# Designing a minibinder against a bacterial sulfur oxidation protein

The target is an intracellular sulfur oxidation protein from bacteria; the sequence used here may be one domain of it. The binder is an 86-residue minibinder built from three helices. Structures and outcomes alike are computed, not measured: whether a substitution strengthens, weakens or preserves binding is a computer's judgment.

Target sequence: MKKILFAVYTSPAGSIWINETFRSIFGMYGQDIEPVALLLNEAVLAVHTNCKPELCGVLPLSITFRYIEKYGTKVYAVKEDLERFDIKENEIDTHWNLQILSKSDLPEFLHSFDNVIFF

Starting design: GRSRRVRFFKRSLAAMERFAEDVADDEDFAEELIKFAIEQVKKQAKIYLANEDDDEDREEIKEAGDIVIERFEKLLKRVEEKRRRR

Predicted starting complex, target first:
């Protein structure tokens, strides 16, 4: 089973990247692949409980959360990015089951995957 | 879909470029992460070429990957020079 990291770095303007990333992730479960998501930089804004992508005309997160629960998808975010955008632990939507990675661990984390796809 | 796969690849390259530029300015791990990005461009191009039959799309994948790798190599040189001045 190959481990593939989906690293989301581009600005989440309107949150369209979330839908495309997670559509790709959920499609991998039929392909003998273990997909993992990593939210970097401005992408961490998606984890805030006030994130409402449907206000920008894209799909709501409830669909993504349903499939995360169904597949047990692992989602990571970088601590330093959360702090930079002033996202407190109690403001993180628990539906992400978010795991927090320090930036200093990032190189080893990235190298642990067979492939890393940036968004 | 001919253009869909190429568009996806190019968008991923653009994200990798933004990542590499940001780590080059501000990070102690810049050399390692830029080298990692170069390796990922090579891996992803190989995967896309293995799954692409259209000659125009194949050439576009090769060209886009090569351009980004060259940019990352120049960025890596600048990071190495900046480190030597510390």
């Amino acid at each position: 089973m190959k481990k593939i990291l989906f690293a989301v770095y581009t600005s989440p303007a309107g949150s369209i990247w979330i839908n495309e990333t997670f559509r790709s992730i959920f499609g991998m479960y039929g392909q003998d692949i273990e997909p993992v998501a990593l939210l970097l930089n401005e992408a961490v804004l998606a984890v805030h409980t006030n994130c409402k992508p449907e206000l920008c005309g894209v799909l709501p997160l409830s669909i993504t959360f349903r499939y995360i629960e169904k597949y047990g998808t692992k989602v990571y975010a970088v601590k330093e990015d959360l702090e930079r955008f002033d996202i407190k632990e109690n403001e993180i939507d628990t539906h992400w089951n978010l795991q927090i990675l320090s930036k200093s661990d990032l190189p080893e984390f990235l190298h642990s995957f067979d492939n890393v796809i940036f968004f | 879909g001919r253009s869909r796969r190429v568009r996806f690849f190019k968008r991923s390259l653009a994200a990798m470029e933004r990542f590499a530029e940001d780590v080059a300015d501000d990070e102690d791990f810049a050399e390692e992460l830029i080298k990692f990005a170069i390796e990922q461009v090579k891996k992803q191009a190989k995967i896309y070429l293995a799954n692409e039959d259209d000659d125009e799309d194949r050439e576009e994948i090769k060209e886009a990957g090569d351009i980004v790798i060259e940019r990352f190599e120049k960025l890596l040189k600048r990071v190495e020079e900046k480190r030597r001045r510390r």

The site on the target combines a greasy strand (V116, I117, F118, F119) with helix residues on either side, among them W17, E20 and R23, then K103, P107, L110 and H111. Loop residues Y9, T10 and D114 complete it. It is therefore largely hydrophobic, with polar groups and charges around it.

Two binder helices cover this surface in the starting model. On helix 1, F8, A15, M16 and F19 lie against the strand, S12 hydrogen-bonds to the backbone of target F118, and D22 hydrogen-bonds to target Y9. On helix 2, L33 and F36 meet target P107, L110 and H111, while Q40 and K43 hydrogen-bond to the backbone of V116 and D114. The loop between the helices adds E27, paired with target K103, and F29. The starting design is the first reference.

## 1. F to Y at position 29

Binder F29 sits in the loop between helices 1 and 2, against target S104 and P107. The substitution keeps the aromatic ring and adds a hydroxyl.

Predicted binding is essentially unchanged, and the reference stays as it is. Y29 touches the same two target residues. Elsewhere, F8 gains contact with target W17 and D22 loses its packing against Y9. The likely reason for the neutral result is that the ring, which makes most of the contact, is still there.

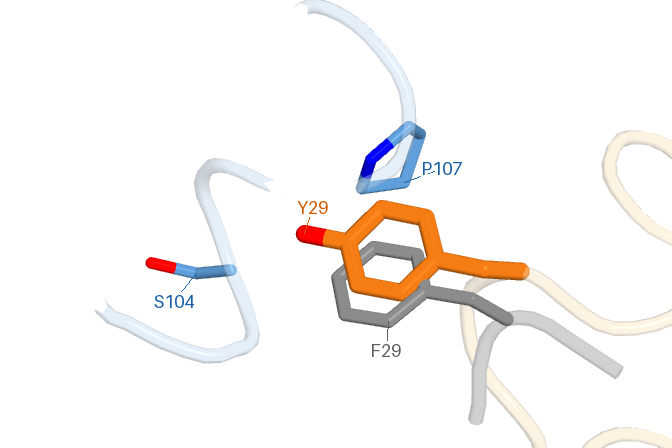
F to Y at position 29, near target S104 and P107, with the old side chain in gray, the new one in orange and the target's residues in blue. Only one of the repeated predictions is pictured each time, with dashes for its possible hydrogen bonds; only those that persist from model to model count as bonds in the text.

## 2. F to V at position 19

F19, on helix 1 of the binder, lies against target Y9 and F118. Valine is also hydrophobic, but smaller and without a ring.

This design is predicted to bind worse, so the starting design remains the reference. The model no longer places residue 19 with confidence. Probably valine is too small to replace the aromatic contact with two aromatic target residues.

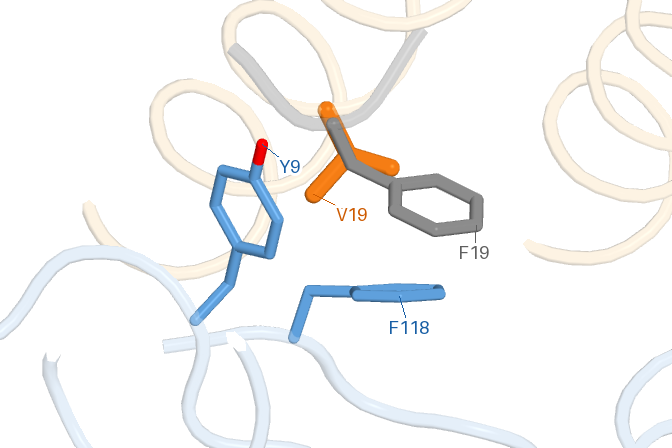
F to V at position 19, with target Y9 and F118.

## 3. K to F at position 43

K43 is on binder helix 2, where its side chain hydrogen-bonds to the backbone of target D114. Phenylalanine exchanges a long, charged chain for a greasy ring.

The substitution is predicted to diminish binding greatly, and it is not kept. F43 has no reliable position in the new model. Phenylalanine's side chain cannot form a hydrogen bond like lysine's, which plausibly accounts for much of the loss.

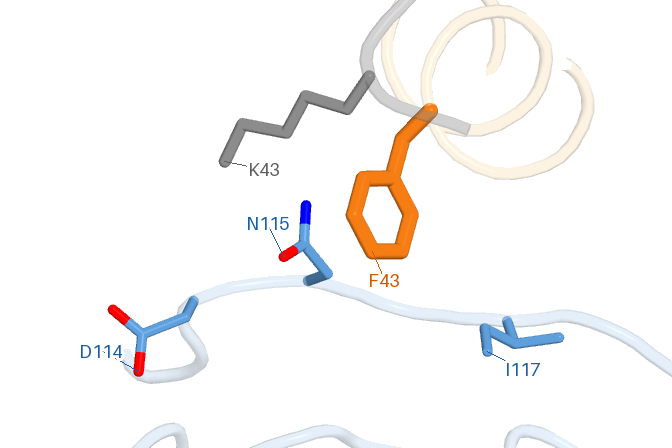
K to F at position 43, with target D114, N115 and I117.

## 4. K to R at position 74

K74 is on helix 3 of the binder and has no steady contact with the target. Arginine preserves the positive charge.

The design is predicted to bind about as well as the reference, which does not change. R74 makes no steady target contact either. A like-for-like charge swap away from the interface would be expected to matter little.

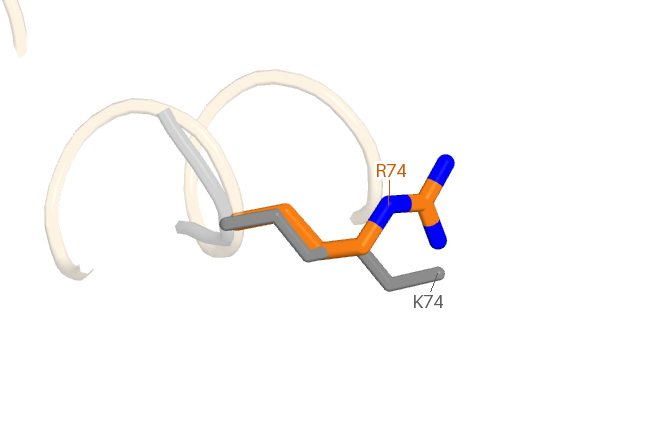
K to R at position 74, where no target residue is close enough to be drawn.

## 5. E to K at position 32

E32, near the start of binder helix 2, rests against target P107. Lysine is of similar length but reverses the charge.

Binding is predicted to be worse, and the reference keeps its glutamate. K32 has no dependable placement against the target. The reversed charge is the likeliest culprit, since the side chain's size changes little.

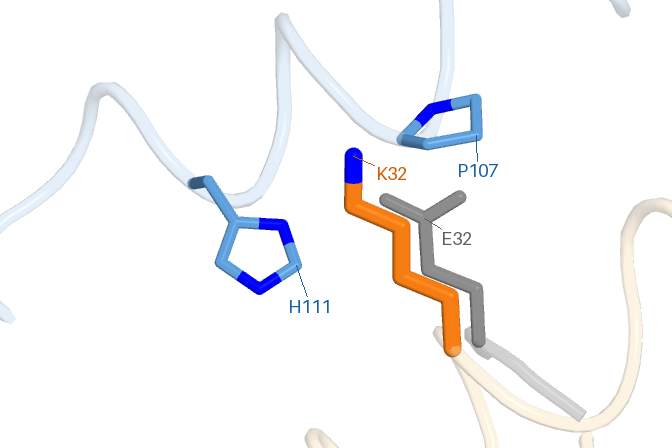
E to K at position 32, with target P107 and H111.

## 6. D to S at position 22

D22, toward the end of binder helix 1, both hydrogen-bonds to target Y9 and packs against it. Serine is polar too, but shorter and uncharged.

The design is predicted to bind worse; aspartate stays in the reference. The contact with Y9 is no longer confidently modelled. Serine can still hydrogen-bond in principle, so the shorter reach or the missing charge may be to blame.

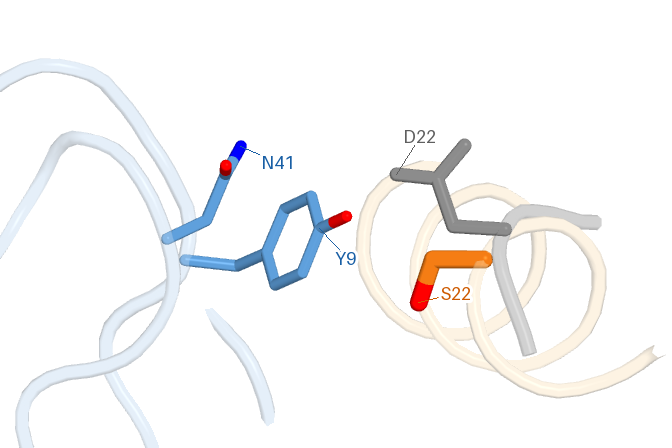
D to S at position 22, with target Y9 and N41.

## 7. F to G at position 8, S to T at position 12, Q to K at position 44

Three binder residues change together. On helix 1, F8 packs against target I117 and F119, and the S12 side chain hydrogen-bonds to the backbone of F118. On helix 2, Q44 only grazes target N115, V116 and I117.

Together the substitutions are predicted to diminish binding, and none is carried forward. All three new residues lack a trustworthy position. Glycine removes a whole aromatic side chain from a greasy patch, a plausible source of harm, but the design cannot separate its effect from the other two.

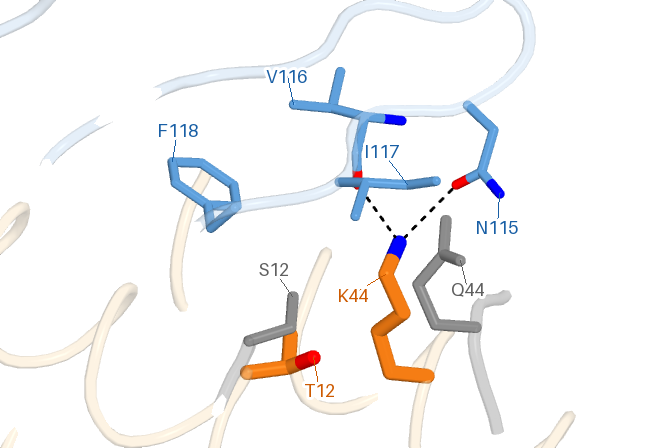
Q to K at position 44 and S to T at position 12, with target N115, V116, I117 and F118.

## 8. R to V at position 18, F to Q at position 36, Q to F at position 40

Binder R18, on helix 1, lies along target Y9 and T10. On helix 2, F36 fills the space by target L110, H111 and V116, and Q40 touches V116 while its side chain hydrogen-bonds to that residue's backbone.

The design is predicted to bind far worse, leaving the reference untouched. None of the new side chains is placed with confidence. Positions 36 and 40 in effect trade characters, putting a polar group in the greasy spot and a greasy one where a hydrogen bond was made. That mismatch may explain the result, though the shares are unknown.

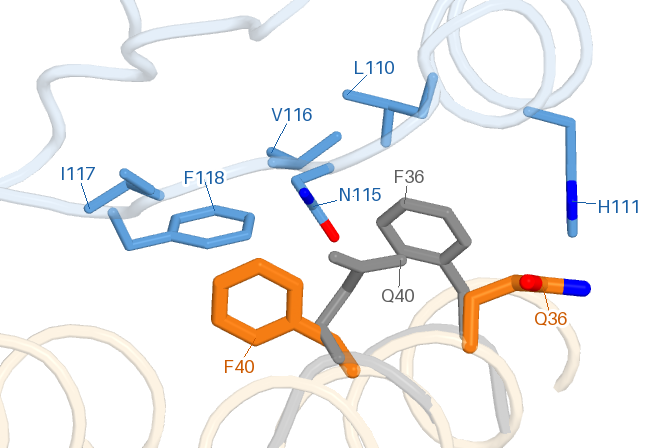
Q to F at position 40 and F to Q at position 36, laid onto the earlier design's pose, with target L110, H111, N115, V116, I117 and F118.

## 9. F to Q at position 19, E to Q at position 32, K to G at position 43

In the reference, binder F19 meets target Y9 and F118, E32 rests on P107, and the K43 side chain hydrogen-bonds to the backbone of D114. The substitutions remove an aromatic ring, a negative charge and an entire side chain.

A large loss of binding is predicted, and the reference stands. No new residue has a confident position. Losing hydrophobic contact and a hydrogen bond together fits this outcome, but the three effects cannot be told apart.

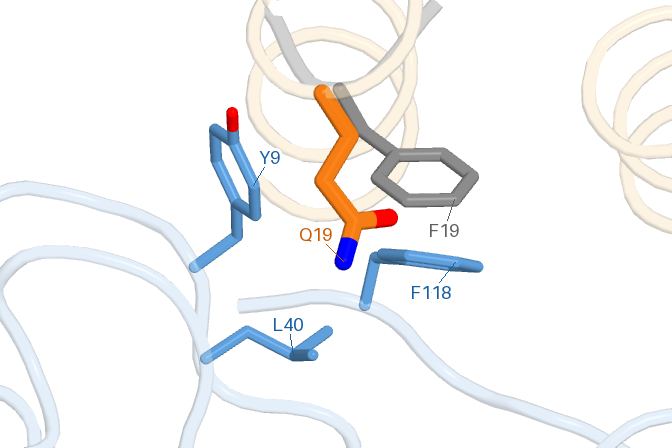
F to Q at position 19, laid onto the earlier design's pose, with target Y9, L40 and F118.

## 10. F to H at position 29, F to I at position 36, Q to N at position 44

The binder's loop residue F29 touches target S104 and P107. F36 packs against L110, H111 and V116, and Q44 has only slight contact with N115, V116 and I117.

This design is predicted to bind far better. It becomes the new reference, with H29, I36 and N44 all carried forward. H29 keeps both of its neighbors. I36 leaves V116 but reaches P107, and N44 now hydrogen-bonds to target N115 and to the backbone of V116. Nearby, Q40 and I47 gain contact with N115, and F8 with W17. The new hydrogen bonds are a plausible contributor, but the gain belongs to the three substitutions jointly.

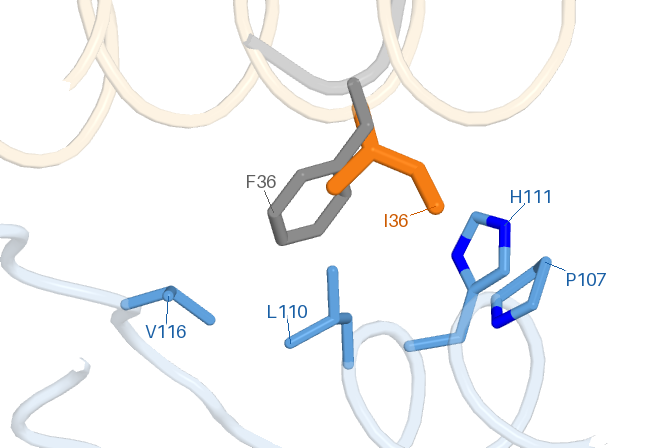
F to I at position 36, with target P107, L110, H111 and V116.

## 11. Q to N at position 40

In the new reference, Q40 of the binder packs against target N115 and V116, and its side chain hydrogen-bonds to the backbone of V116. Asparagine carries the same amide on a shorter chain.

The design is predicted to bind far worse, so glutamine stays. N40 keeps the hydrogen bond and the V116 contact but loses N115. The shorter chain probably covers less of the target, although so small a change in contacts does not fully explain so large a drop.

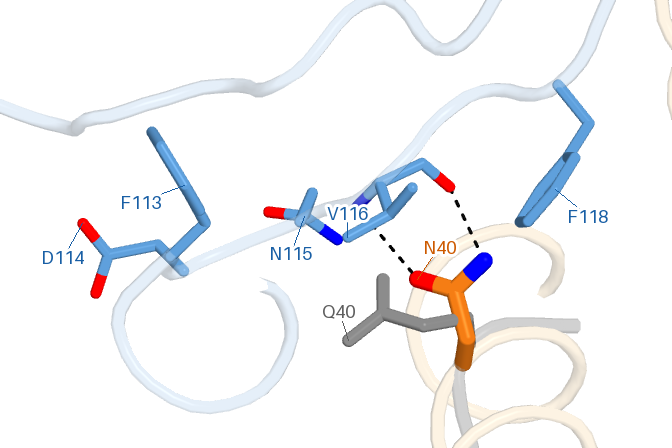
Q to N at position 40, with target F113, D114, N115, V116 and F118.

## 12. L to S at position 33, Q to I at position 40, I to D at position 47

All three residues are on binder helix 2. L33 packs against target L106 and P107, Q40 contacts N115 and V116 and hydrogen-bonds to the backbone of V116, and I47 rests on N115.

Binding is predicted to be far worse, and the reference is retained. S33 hardly reaches P107, and I40 keeps V116 without the hydrogen bond. D47 does gain a hydrogen bond to N115, and F8 and F19 pick up some greasy contacts, yet these do not rescue the design. The lost hydrophobic contact at 33 and lost hydrogen bond at 40 are likely causes, not separable here.

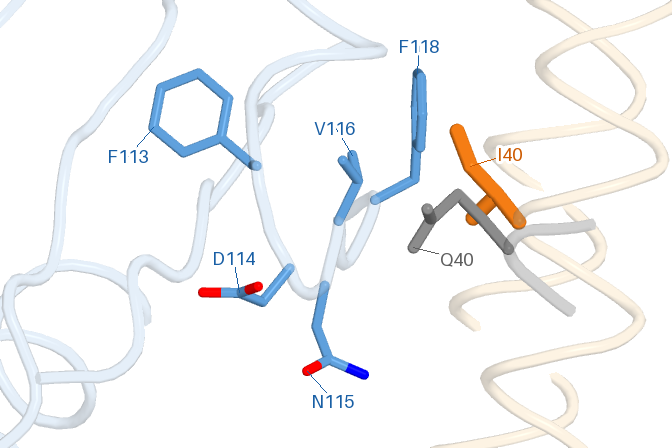
Q to I at position 40, with target F113, D114, N115, V116 and F118.

## 13. R to F at position 4

R4, near the start of binder helix 1, is close to target R23, a pairing of like charges. Phenylalanine removes the repulsion along with the charge.

The substitution is predicted to diminish binding greatly, and arginine remains. F4 finds no steady contact on the target. The listed contacts do not explain the loss; relieving the repulsion should, if anything, have helped.

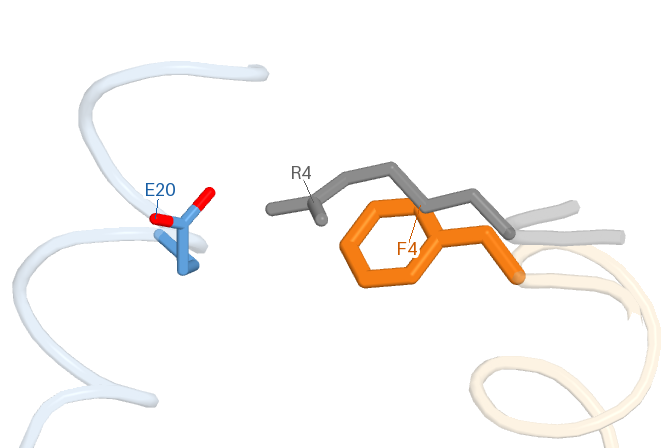
R to F at position 4, with target E20.

## 14. I to F at position 36

In the reference, I36 on binder helix 2 touches target P107, L110 and H111. The substitution restores the aromatic residue of the starting design while H29 and N44 stay in place.

The design is predicted to bind better and becomes the reference, now with F36, H29 and N44. F36 leaves P107 but regains V116 alongside L110 and H111, while E32 loses its contact with P107. The larger aromatic side chain probably suits this greasy pocket better. It also suggests that isoleucine was not what made the earlier trio succeed.

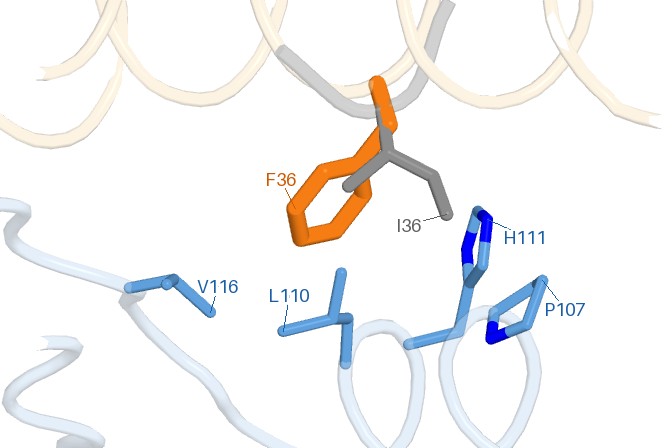
I to F at position 36, with target P107, L110, H111 and V116.

## 15. R to H at position 18, E to W at position 32, F to L at position 36

Binder R18 lies against target Y9 and T10, E32 now hydrogen-bonds to H111, and F36 packs against L110, H111 and V116.

Together these substitutions are predicted to make binding far worse, and the reference is unchanged. None of the replacements is confidently positioned. Tryptophan cannot supply glutamate's negative charge and leucine lacks a ring, so either could contribute; the design does not show which matters most.

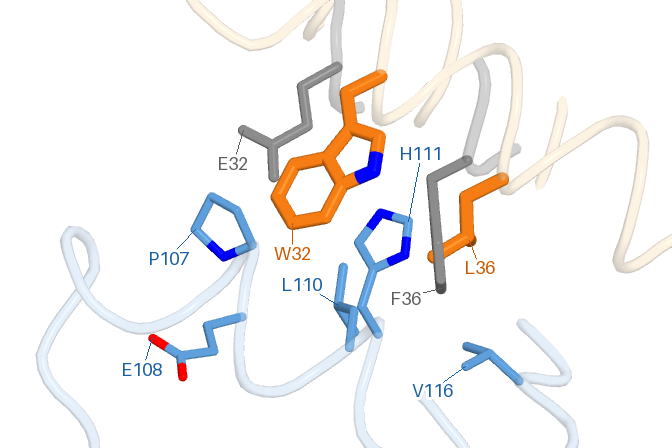
F to L at position 36 and E to W at position 32, with target P107, E108, L110, H111 and V116.

## 16. V to A at position 6, M to E at position 16, E to P at position 32

V6, on binder helix 1, has no steady target contact. M16 on the same helix packs against target F118, and E32 on helix 2 hydrogen-bonds to H111.

A much weaker binder is predicted, and nothing is carried forward. A6 still has no steady contact, E16 remains against F118, and P32 only skims H111. D26 gains a salt bridge with target K103, but R11 loses its hydrogen bond to T10 and its contact with F119. A charge set against greasy F118 is one likely problem, and the lost hydrogen bond at 32 another.

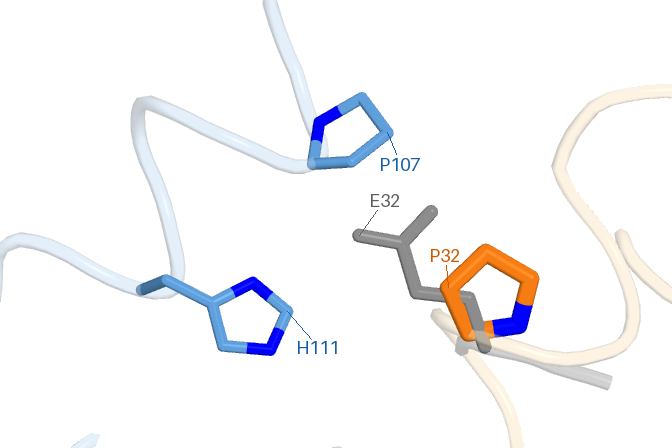
E to P at position 32, with target P107 and H111.

## 17. R to P at position 11, M to Q at position 16, R to K at position 18

All three residues are on binder helix 1. R11 hydrogen-bonds to target T10 and packs against W17 and F119, M16 lies on F118, and R18 runs along Y9 and T10.

The design is predicted to bind far worse, so the reference holds. All three new residues lack a confident placement. Proline removes arginine's charge and hydrogen bond and is generally disruptive within a helix, making it a strong suspect, though not an isolated one.

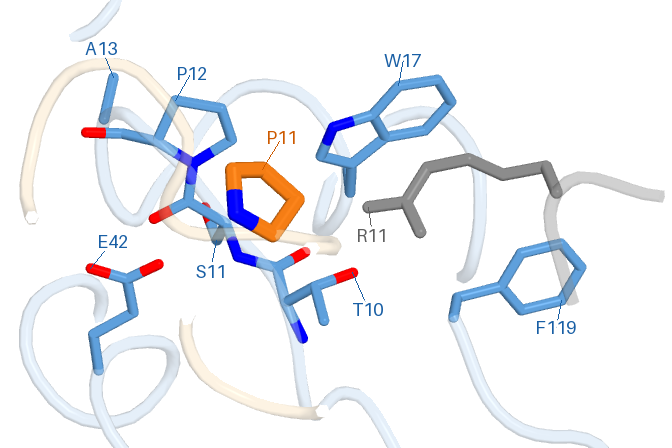
R to P at position 11, laid onto the earlier design's pose, with target T10, S11, P12, A13, W17, E42 and F119.

## The best design

The best design overall is number 14. It differs from the starting design only by H29 and N44, since position 36 has returned to phenylalanine, and it is predicted to bind far better than the start. That net gain belongs to the pair; neither was tested alone.

Final design: GRSRRVRFFKRSLAAMERFAEDVADDEDHAEELIKFAIEQVKKNAKIYLANEDDDEDREEIKEAGDIVIERFEKLLKRVEEKRRRR

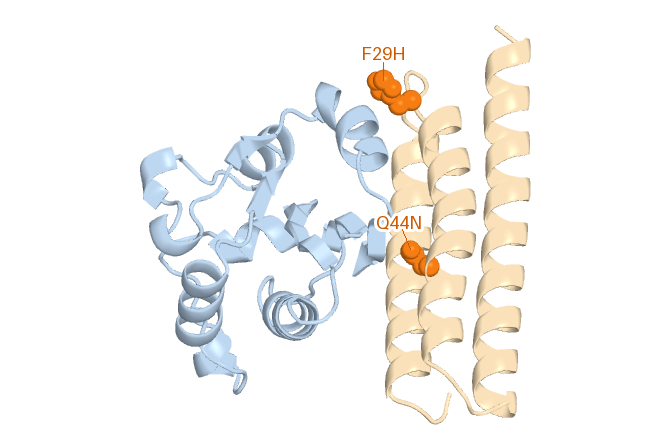
The whole final complex, with the target in pale blue, the binder in pale orange and the side chains that differ from the start as orange spheres.

## What this target wants from a binder

The predictions favor a hydrophobic core with precise polar contacts around it. On binder helix 1, position 19 wants an aromatic ring against target Y9 and F118. F8, A15 and M16 also cover the greasy strand, though changes at 8 and 16 were only tried in groups. On helix 2, phenylalanine at 36 is favored over isoleucine beside L110, H111 and V116, and L33 appears useful against P107.

The polar positions are just as particular. K43 should keep a side chain that can hydrogen-bond to the backbone of D114, and Q40 needs both its amide and its length. D22 suits Y9, and a negative charge is favored at 32, near H111. N44 adds hydrogen bonds at N115 and V116, with its benefit still tied to H29. Position 29 itself tolerates tyrosine in place of phenylalanine.

Arginine is favored at position 4, where the final model pairs it with target E20 despite nearby R23. R11 and R18 make contacts worth keeping, but their individual value is unproven.

The predictions advise against shrinking F19, reversing the charge at 32, or putting a greasy residue at 43. Polar replacements in the hydrophobic core and proline within the helices also look risky, though that evidence comes mostly from combined substitutions. Finally, a new contact is no guarantee: some designs gained hydrogen bonds or salt bridges and were still predicted to bind far worse.